Designing a minibinder for Chlamydia muridarum SsrA-binding protein

Target, SsrA-binding protein: MSVKEIVSNRKAFHNYEVLETFDAGIVLTGTEIKSLRDHGGNLGDAYVTISKGEAWLLQSSIAPYRFGNINNHEERRKRKLLLHKYELQKLDSRVSQKGLTIIPLSFFFSKGFVKVRIGCCRGKKSHDKRQALIEREKNRELAAAMKRSYR

Starting minibinder: MTREERYAAAYPIVERLLDAANREYDEGGEELTNDHYLAKTLRFFIENGMEIDDVLRDQLEVGIREREEEGEEGSEQSREALELLRELIEVLF

Computed backbone of the complex, before any changes:
């Protein structure tokens, strides 16, 4: 069985220039995997941080599994990404450069395993968002959010 | 066996699987194998007291089938990984 895409982050391709991609594993509970299989996920607000030598997927959304009981997962919990140490070092080095961020591009299945394609990306000034005034406002908010996320 | 006992027995096997996967990558790999993802996932679950359920069993079985399909042409690390994956199924399930 070849690779099967679960969800694509279409906003990412409109909002960012993708400079380099990496395929990461992701630590998921059984209910999250079942939910991705049955319902899909959402990466539109998601981003990746590197902290203490680990990669974390933030603000990804995996809906509670319909048949999940007391053991169901939290929809927007942070999720650990699985990368080789050399890939982590490369990503950490790249995001220390101004204007670069790590954005999840898709969830996909590969031989029964959920994986995340992530991209080292440079932001576009709303070329795909259509509004120059909104872009100026978003750049201010993004800068503030980046400052806060590094704390 | 209790869950705690199963996890205690599995943990050293998981670390050996991760070590084998790391050696395989260091010897010229371009991407992580499913053994590597399984080892890191299982270690995380055991360390955090998370339930290892039928979904992870299925993933272990996929990993086993992949290594069995390599047969005699697999690396030393591949054959080592296959044995460790089989042990993990036995210990955890």
């Amino acid at each position: 069985m070849s690779v099967k895409e679960i969800v694509s982050n279409r906003k990412a391709f409109h909002n960012y220039e993708v400079l380099e991609t990496f395929d990461a594993g992701i630590v998921l509970t059984g209910t999250e995997i079942k939910s991705l299989r049955d319902h899909g996920g959402n990466l539109g607000d998601a981003y990746v941080t590197i902290s203490k030598g680990e990669a974390w997927l933030l603000q990804s959304s995996i809906a509670p599994y319909r048949f999940g009981n007391i053991n169901n997962h939290e929809e927007r919990r942070k999720r650990k990404l699985l990368l080789h140490k050399y890939e982590l070092q490369k990503l950490d080095s790249r995001v220390s450069q101004k204007g670069l961020t790590i954005i999840p591009l898709s969830f996909f299945f590969s031989k029964g395993f959920v994986k995340v394609r992530i991209g080292c990306c440079r932001g576009k000034k709303s070329h795909d968002k259509r509004q120059a005034l909104i872009e100026r406002e978003k750049n201010r908010e993004l800068a503030a959010a980046m400052k806060r996320s590094y704390r | 066996m209790t869950r705690e006992e199963r996890y205690a027995a599995a943990y050293p096997i998981v670390e050996r699987l991760l070590d084998a996967a790391n050696r395989e990558y260091d010897e010229g790999g371009e991407e992580l194998t499913n053994d590597h993802y399984l080892a890191k996932t299982l270690r995380f679950f055991i360390e955090n007291g998370m339930e290892i359920d039928d979904v992870l069993r299925d993933q272990l079985e996929v990993g086993i089938r992949e290594r069995e399909e390599e047969g005699e042409e697999g690396s030393e690390q591949s054959r080592e990984a296959l044995e460790l994956l089989r042990e993990l199924i036995e210990v955890l399930f």

All structures and binding effects described here are computed predictions, not laboratory measurements.

The first design puts tryptophan in place of His36 and aspartate in place of Tyr37, both in the binder's second helix. Think of the pair as a predicted upgrade to binding over the starting sequence. His36 only grazes target His84, whereas the larger tryptophan lies against target Leu82, Leu83 and His84, and binder Leu32 gives up its contact with Leu83. Asp37 loses the tyrosine's packing on target Ala24 and Gly25, but keeps target Leu82 and meets target Lys115 with a salt bridge. Either the added burial or the charge pairing could explain the gain. This design becomes the parent sequence.

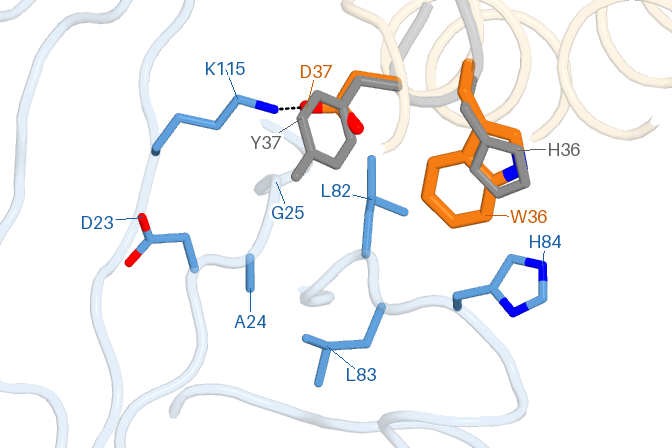
Tryptophan in place of His36 and aspartate in place of Tyr37 near target Leu82, Leu83, His84 and Lys115, with old side chains gray, new ones orange and target residues blue. In every panel, a dashed line is a polar contact in that particular model; a bond that most other predictions lack is treated as absent in the text.

Next come phenylalanine in place of Leu38 in the second helix and alanine in place of Asp53 in the following loop. Set against the parent sequence, this variant's predicted binding is about the same. Phe38 rests on target Phe113 as leucine does, and position 53 remains at the fringe of target Gly30. Binder Asn34 gains a hydrogen bond to the backbone of target Ser110, while small contacts with target His84 and Lys34 lapse. The aromatic ring seems to add little, and the parent sequence stays.

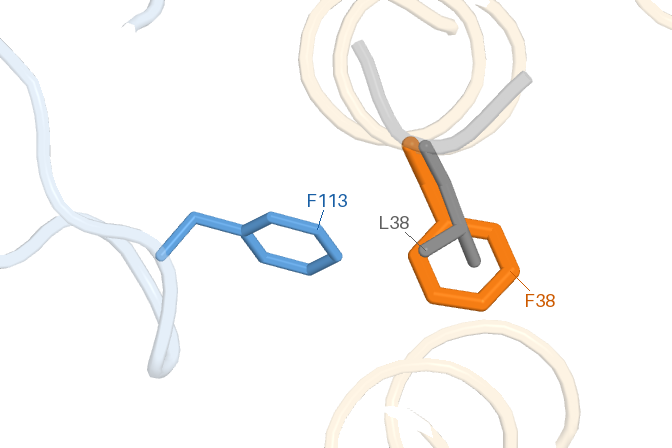
Phenylalanine in place of Leu38, beside target Phe113.

In the third helix, phenylalanine goes in place of Gln59 and asparagine in place of Glu66. The bottom line is much poorer predicted binding. Phe59 retains target Phe113 and adds target Ile33, and position 66 hardly reaches target Lys111 with either side chain. Binder Val55 loses target Lys34, but binder Asn34 gains hydrogen bonds to the target backbone. These contacts do not explain so large a drop. Neither substitution is kept.

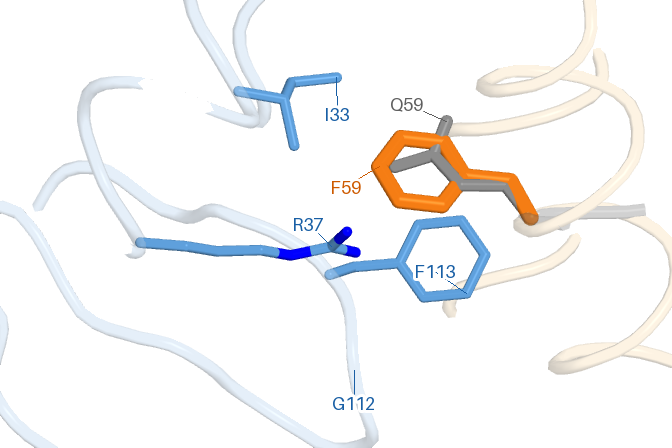
Phenylalanine in place of Gln59, with target Ile33 and Phe113.

Another design combines glycine in place of Asn22, isoleucine in place of Asp53 and alanine in place of Asp54. The modelled interface is plausibly far less stable, and no reliable bound arrangement emerges. In the parent sequence, Asn22 and Asp53 are marginal to the interface, but Asp54, in the third helix, forms a salt bridge with target Lys34. Alanine cannot make that pair, and glycine may weaken the first helix, though the causes cannot be separated. The design is dropped.

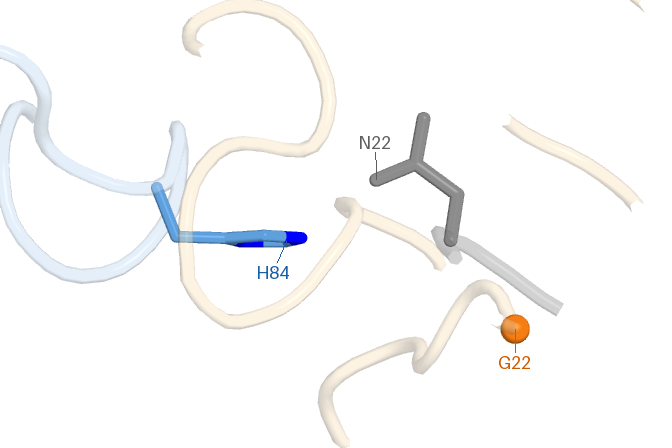
Glycine in place of Asn22 near target His84, with the variant laid onto the earlier design's pose.

With glutamine in place of Asn34 and serine in place of Trp36, both in the second helix, the binder is predicted to be tighter than the parent sequence. Gln34 still leans on target Phe113, while the small serine gives up all of the tryptophan's packing. Binder Thr33 now packs and hydrogen bonds with target His84, replacing binder Leu32 there, and binder Glu66 forms a salt bridge with target Lys111. These new polar contacts may make up for the missing ring. This design becomes the parent sequence.

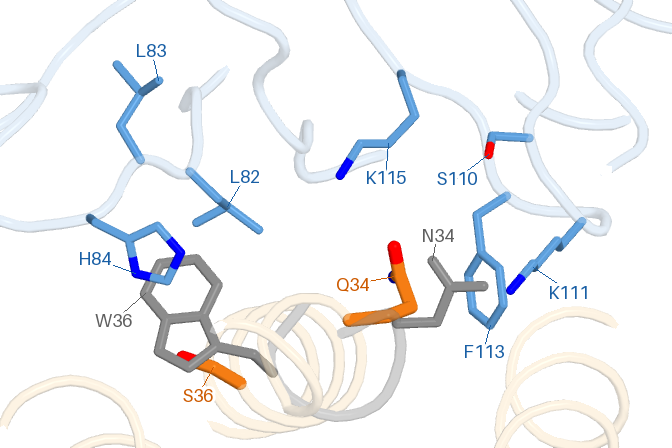
Glutamine in place of Asn34 and serine in place of Trp36, with target Leu82, Leu83, His84 and Phe113.

The next substitutions are tyrosine in place of Val55 and aspartate in place of Glu66, in the third helix. As a result, much predicted affinity is lost. Valine fits against target Gly30 and Ile33, but tyrosine holds only Ile33. The shorter Asp66 no longer pairs with target Lys111, and binder Leu38 and Val62 both leave target Phe113. A bulky ring where the helix approaches a glycine may push the surfaces apart, and the lost salt bridge may add to the cost. The parent sequence stands.

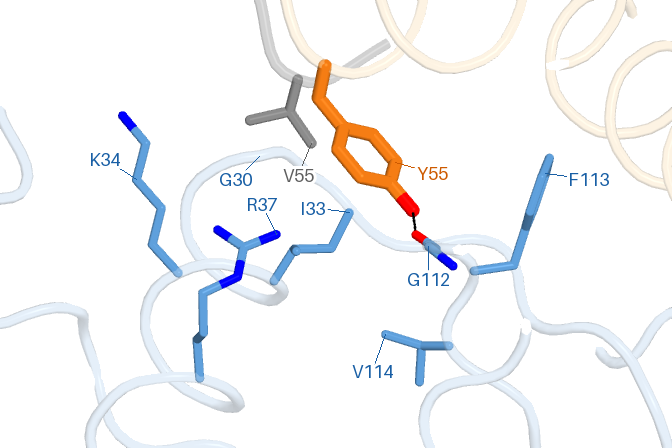
Tyrosine in place of Val55, with target Gly30, Ile33 and Lys34.

The second helix then takes isoleucine in place of Gln34, leucine in place of Asp37 and tyrosine in place of Thr41. Think of this set as a large downgrade to predicted binding, with no dependable model of the complex. Leucine cannot reproduce the salt bridge from Asp37 to target Lys115, and isoleucine removes a polar group next to target Phe113. Thr41 only brushes target Val27 and Leu82, and there may be no room there for tyrosine. All three are discarded.

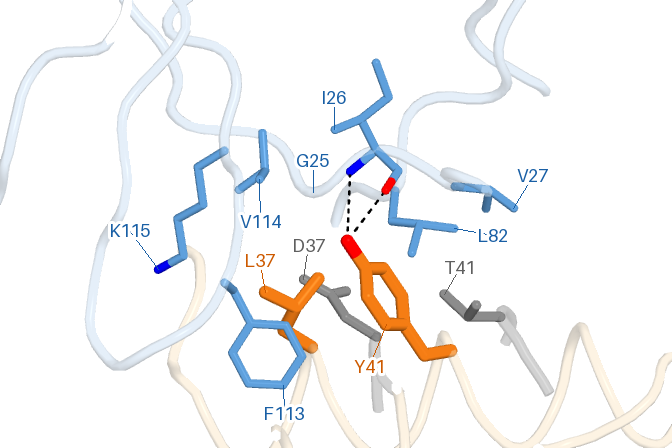
Leucine in place of Asp37 and tyrosine in place of Thr41, with target Val27, Leu82 and Lys115.

One design alters three helices, with threonine in place of Tyr25, leucine in place of Phe45 and arginine in place of Glu66. Compared with the parent sequence, its computed binding is far inferior, and its position on the target is uncertain. It removes the rings that cover target His84 and Val27, respectively, and puts a positive charge where glutamate pairs with target Lys111. Any of these could hurt, and none is carried forward.

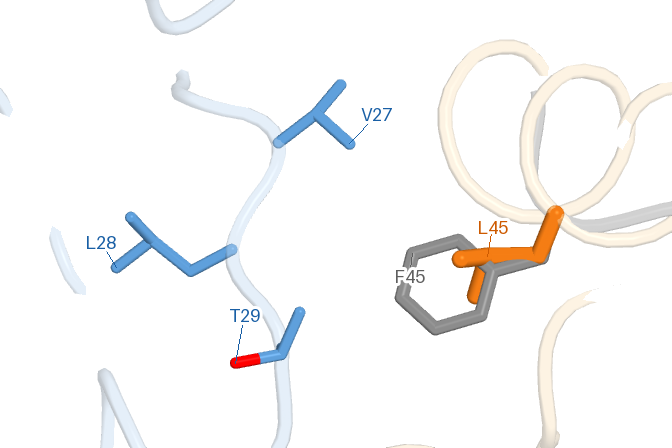
Leucine in place of Phe45 near target Val27, Leu28 and Thr29, with the variant laid onto the earlier design's pose.

Isoleucine in place of Gln34 returns, now with leucine in place of Met50 in a loop. The bottom line is markedly poorer predicted binding. Ile34 packs against target Lys111 and Phe113, while Leu50 loses methionine's faint contact with target Thr29. Binder Thr33 lets go of target His84, and binder Val55 of target Ile33. A branched, nonpolar residue at 34 may seat the helix less well, although the loop substitution could share the blame. The parent sequence is unchanged.

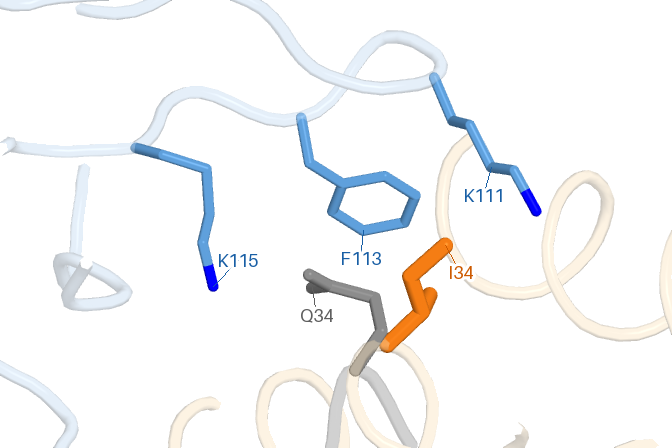
Isoleucine in place of Gln34, with target Lys111, Phe113 and Lys115.

With tyrosine in place of Phe44 in the second helix and asparagine in place of Glu66, the predicted interface is plausibly less stable. Tyr44 sits on target Val27 and Lys80 just as phenylalanine does, and its hydroxyl finds no evident partner. Asn66 exchanges the salt bridge with target Lys111 for a hydrogen bond to that residue's backbone. The lost charge pairing is the more visible cost, but it is not tested alone. The design is set aside.

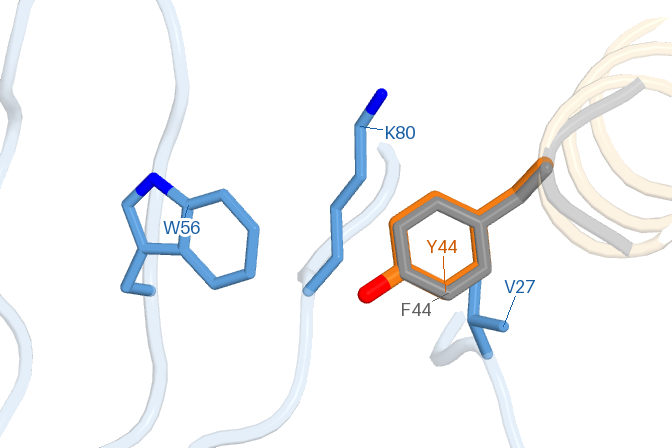
Tyrosine in place of Phe44, with target Val27 and Lys80.

The following design has asparagine in place of Gln34, tryptophan in place of Ser36 and, in the third helix, phenylalanine in place of Leu56. It is predicted to bind more tightly than the parent sequence. Asn34 keeps target Phe113 and hydrogen bonds to target Lys115 and the backbone of target Ser110. Trp36 again covers target Leu82, Leu83 and His84, as binder Thr33 leaves His84. Leu56 has no lasting contact, but phenylalanine reaches target Thr29 and Ile33, and binder Phe45 also picks up Thr29.

Because positions 34 and 36 revert, this sequence differs from the first design only by Phe56. Its predicted advantage over that design therefore points to the new ring, which probably fills space that leucine leaves open. It becomes the parent sequence.

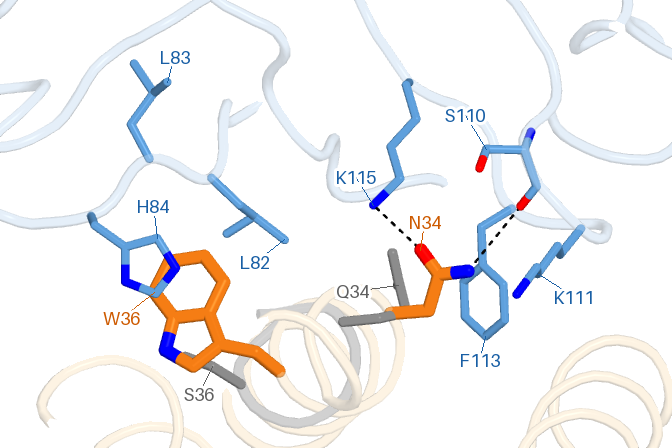
Asparagine in place of Gln34 and tryptophan in place of Ser36, with target Leu82, His84, Ser110, Phe113 and Lys115.

Glutamine in place of Asp37 is then paired with threonine in place of Lys40, both in the second helix. Predicted affinity falls sharply as a result. Gln37 touches more of the target, adding Gly25, Phe113 and backbone hydrogen bonds to Ile26 and Val114, but its salt bridge with target Lys115 becomes an ordinary hydrogen bond. Thr40 keeps target Leu82. Binder Asn34, Phe44 and Glu66 each lose a contact, so the extra reach may come at the expense of both charge pairing and overall fit. Neither substitution is retained.

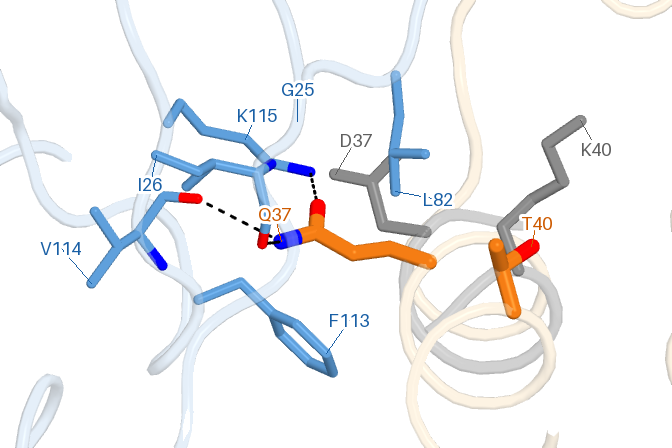
Glutamine in place of Asp37 and threonine in place of Lys40, with target Ile26, Leu82, Val114 and Lys115.

Next are tyrosine in place of Glu51, in a loop, and asparagine in place of Glu66. Think of these as a major downgrade to predicted binding. Tyr51 lies against target Asn71 without the glutamate's hydrogen bond, Asn66 loses target Lys111 altogether, and binder Asn34 no longer bonds to target Lys115. Removing two acidic side chains plausibly weakens attraction to this lysine-rich surface. The parent sequence stays.

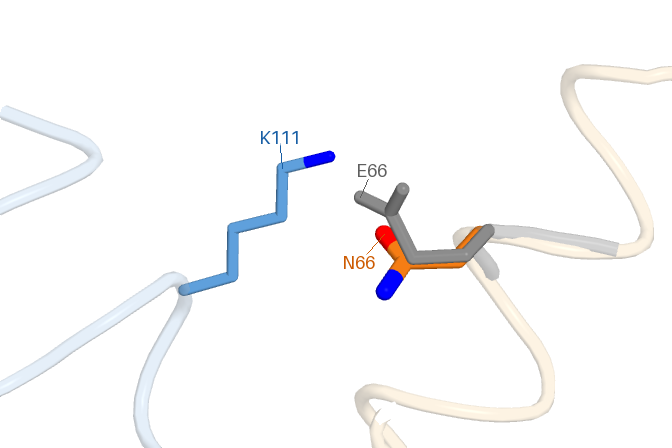
Asparagine in place of Glu66, near target Lys111.

A further design puts glycine in place of Leu38 and arginine in place of Lys40. Measured against the parent sequence only by prediction, its binding is essentially indistinguishable. Gly38 gives up most of the contact with target Phe113. Arg40 keeps target Leu82 and gains a salt bridge with target Glu54, but also comes close to the like charge of target Lys80. Gains and losses may cancel, or both positions may be tolerant. The substitutions are not adopted.

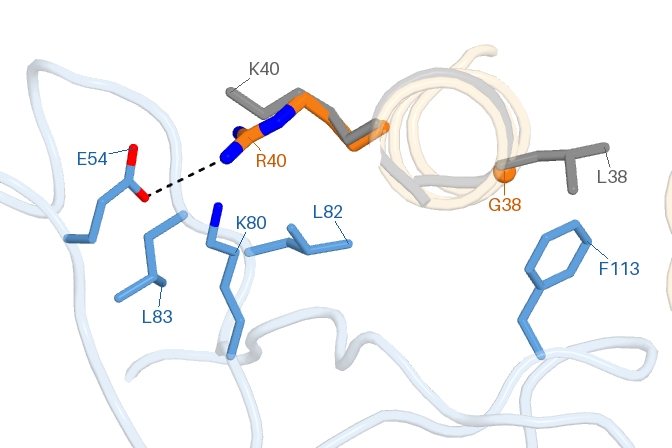
Arginine in place of Lys40 and glycine in place of Leu38, with target Glu54, Lys80, Leu82 and Phe113.

Tryptophan in place of Tyr25 comes together with phenylalanine in place of Leu38 and glutamate in place of Asp53. The bottom line is far poorer predicted binding. Trp25 and Phe38 keep their predecessors' partners, target His84 and Phe113. The longer Glu53 packs on target Gly30 and hydrogen bonds to its backbone, while binder Val55 loses target Lys34 and binder Phe56 loses target Thr29. The loop's new hold may displace the third helix, but the contacts only partly account for the drop. The parent sequence remains.

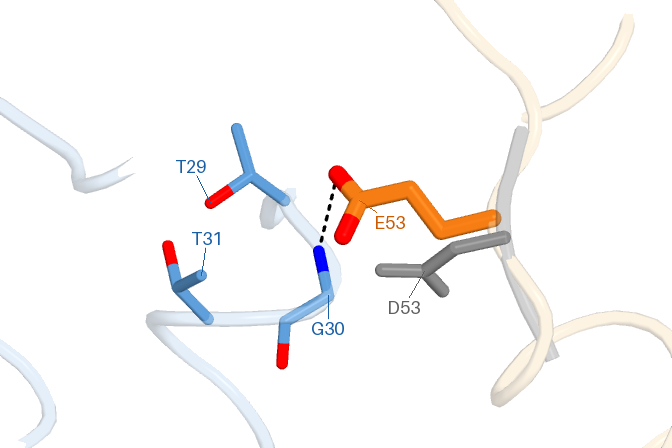
Glutamate in place of Asp53, with target Thr29, Gly30 and Thr31.

After aspartate goes in place of Asn34 and leucine in place of Phe45, the modelled interface is plausibly less stable. Asp34 forms salt bridges with target Lys111 and Lys115 but loses the backbone hydrogen bond to target Ser110. Phe45 spans target Val27, Leu28 and Thr29, whereas leucine only skims the latter two. New charge pairs, including one between binder Asp53 and target Lys34, apparently do not compensate for these losses. The design is not kept.

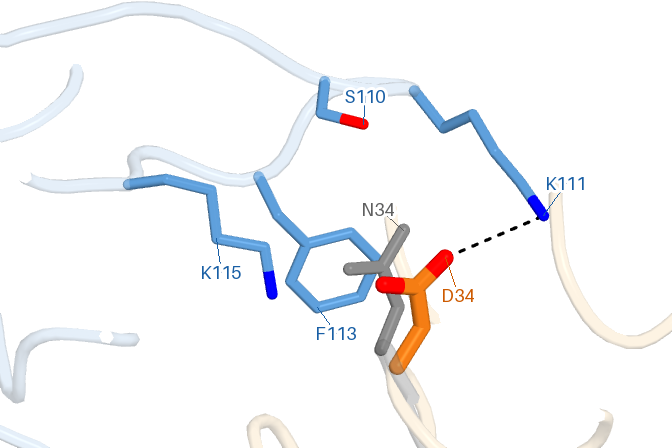
Aspartate in place of Asn34, with target Ser110, Lys111, Phe113 and Lys115.

With aspartate in place of Asn34 and tyrosine in place of Asp37, the binder is predicted to be looser than the parent sequence. The salt bridge to target Lys115 moves from position 37 to 34, and the bond to target Ser110 disappears. Tyr37 packs on target Gly25, Leu82 and Lys115, while binder Phe56 slips off target Thr29. The acid's position seems to matter, although neither substitution is isolated. The parent sequence is retained.

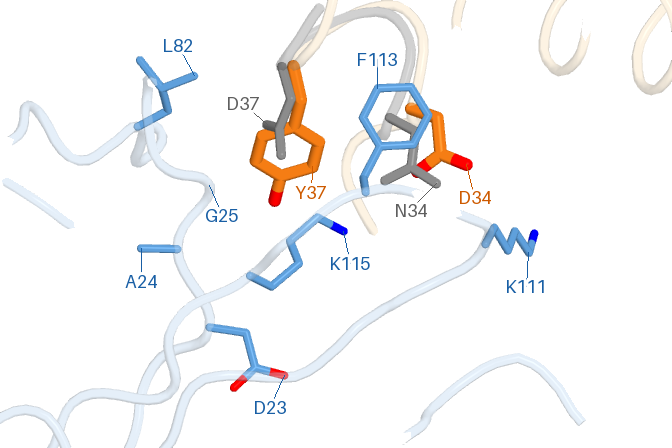
Tyrosine in place of Asp37 and aspartate in place of Asn34, with target Gly25, Leu82, Phe113 and Lys115.

The best design overall carries tryptophan in place of His36, aspartate in place of Tyr37 and phenylalanine in place of Leu56. It is predicted to bind far better than the starting sequence, with a confidently modelled interface.

Final minibinder: MTREERYAAAYPIVERLLDAANREYDEGGEELTNDWDLAKTLRFFIENGMEIDDVFRDQLEVGIREREEEGEEGSEQSREALELLRELIEVLF

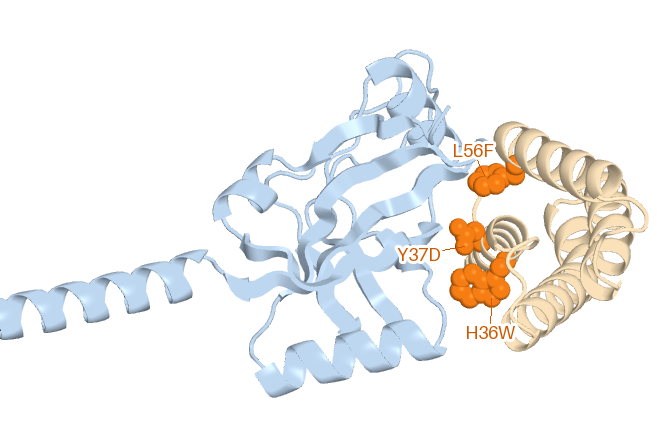
The whole final complex, with the target pale blue, the binder pale orange and side chains that differ from the start as orange spheres.

For this target, the predictions favor aromatic packing flanked by well-placed polar groups. Binder Phe44, Phe45 and Phe56 cover the target surface formed by Val27, Leu28, Thr29 and Ile33, with a compact Val55 against target Gly30. Binder Tyr25 and Trp36 cover the target stretch from Leu82 to His84, though serine at 36 also appears in an improved design. Acidic side chains are favored at binder 37 and 66, facing target Lys115 and Lys111, along with an amide at 34 beside target Phe113. Binder Glu51 and Asp54 are worth keeping near target Asn71 and Lys34, while position 38 appears more forgiving.

The predictions argue against removing those acids, shortening Glu66, shrinking Phe45, placing bulky rings at 55 or 59, and using isoleucine or aspartate at 34. These warnings come from combined substitutions, so each is tentative. Extra contacts at one position often fail to improve predicted binding when established ones are lost elsewhere.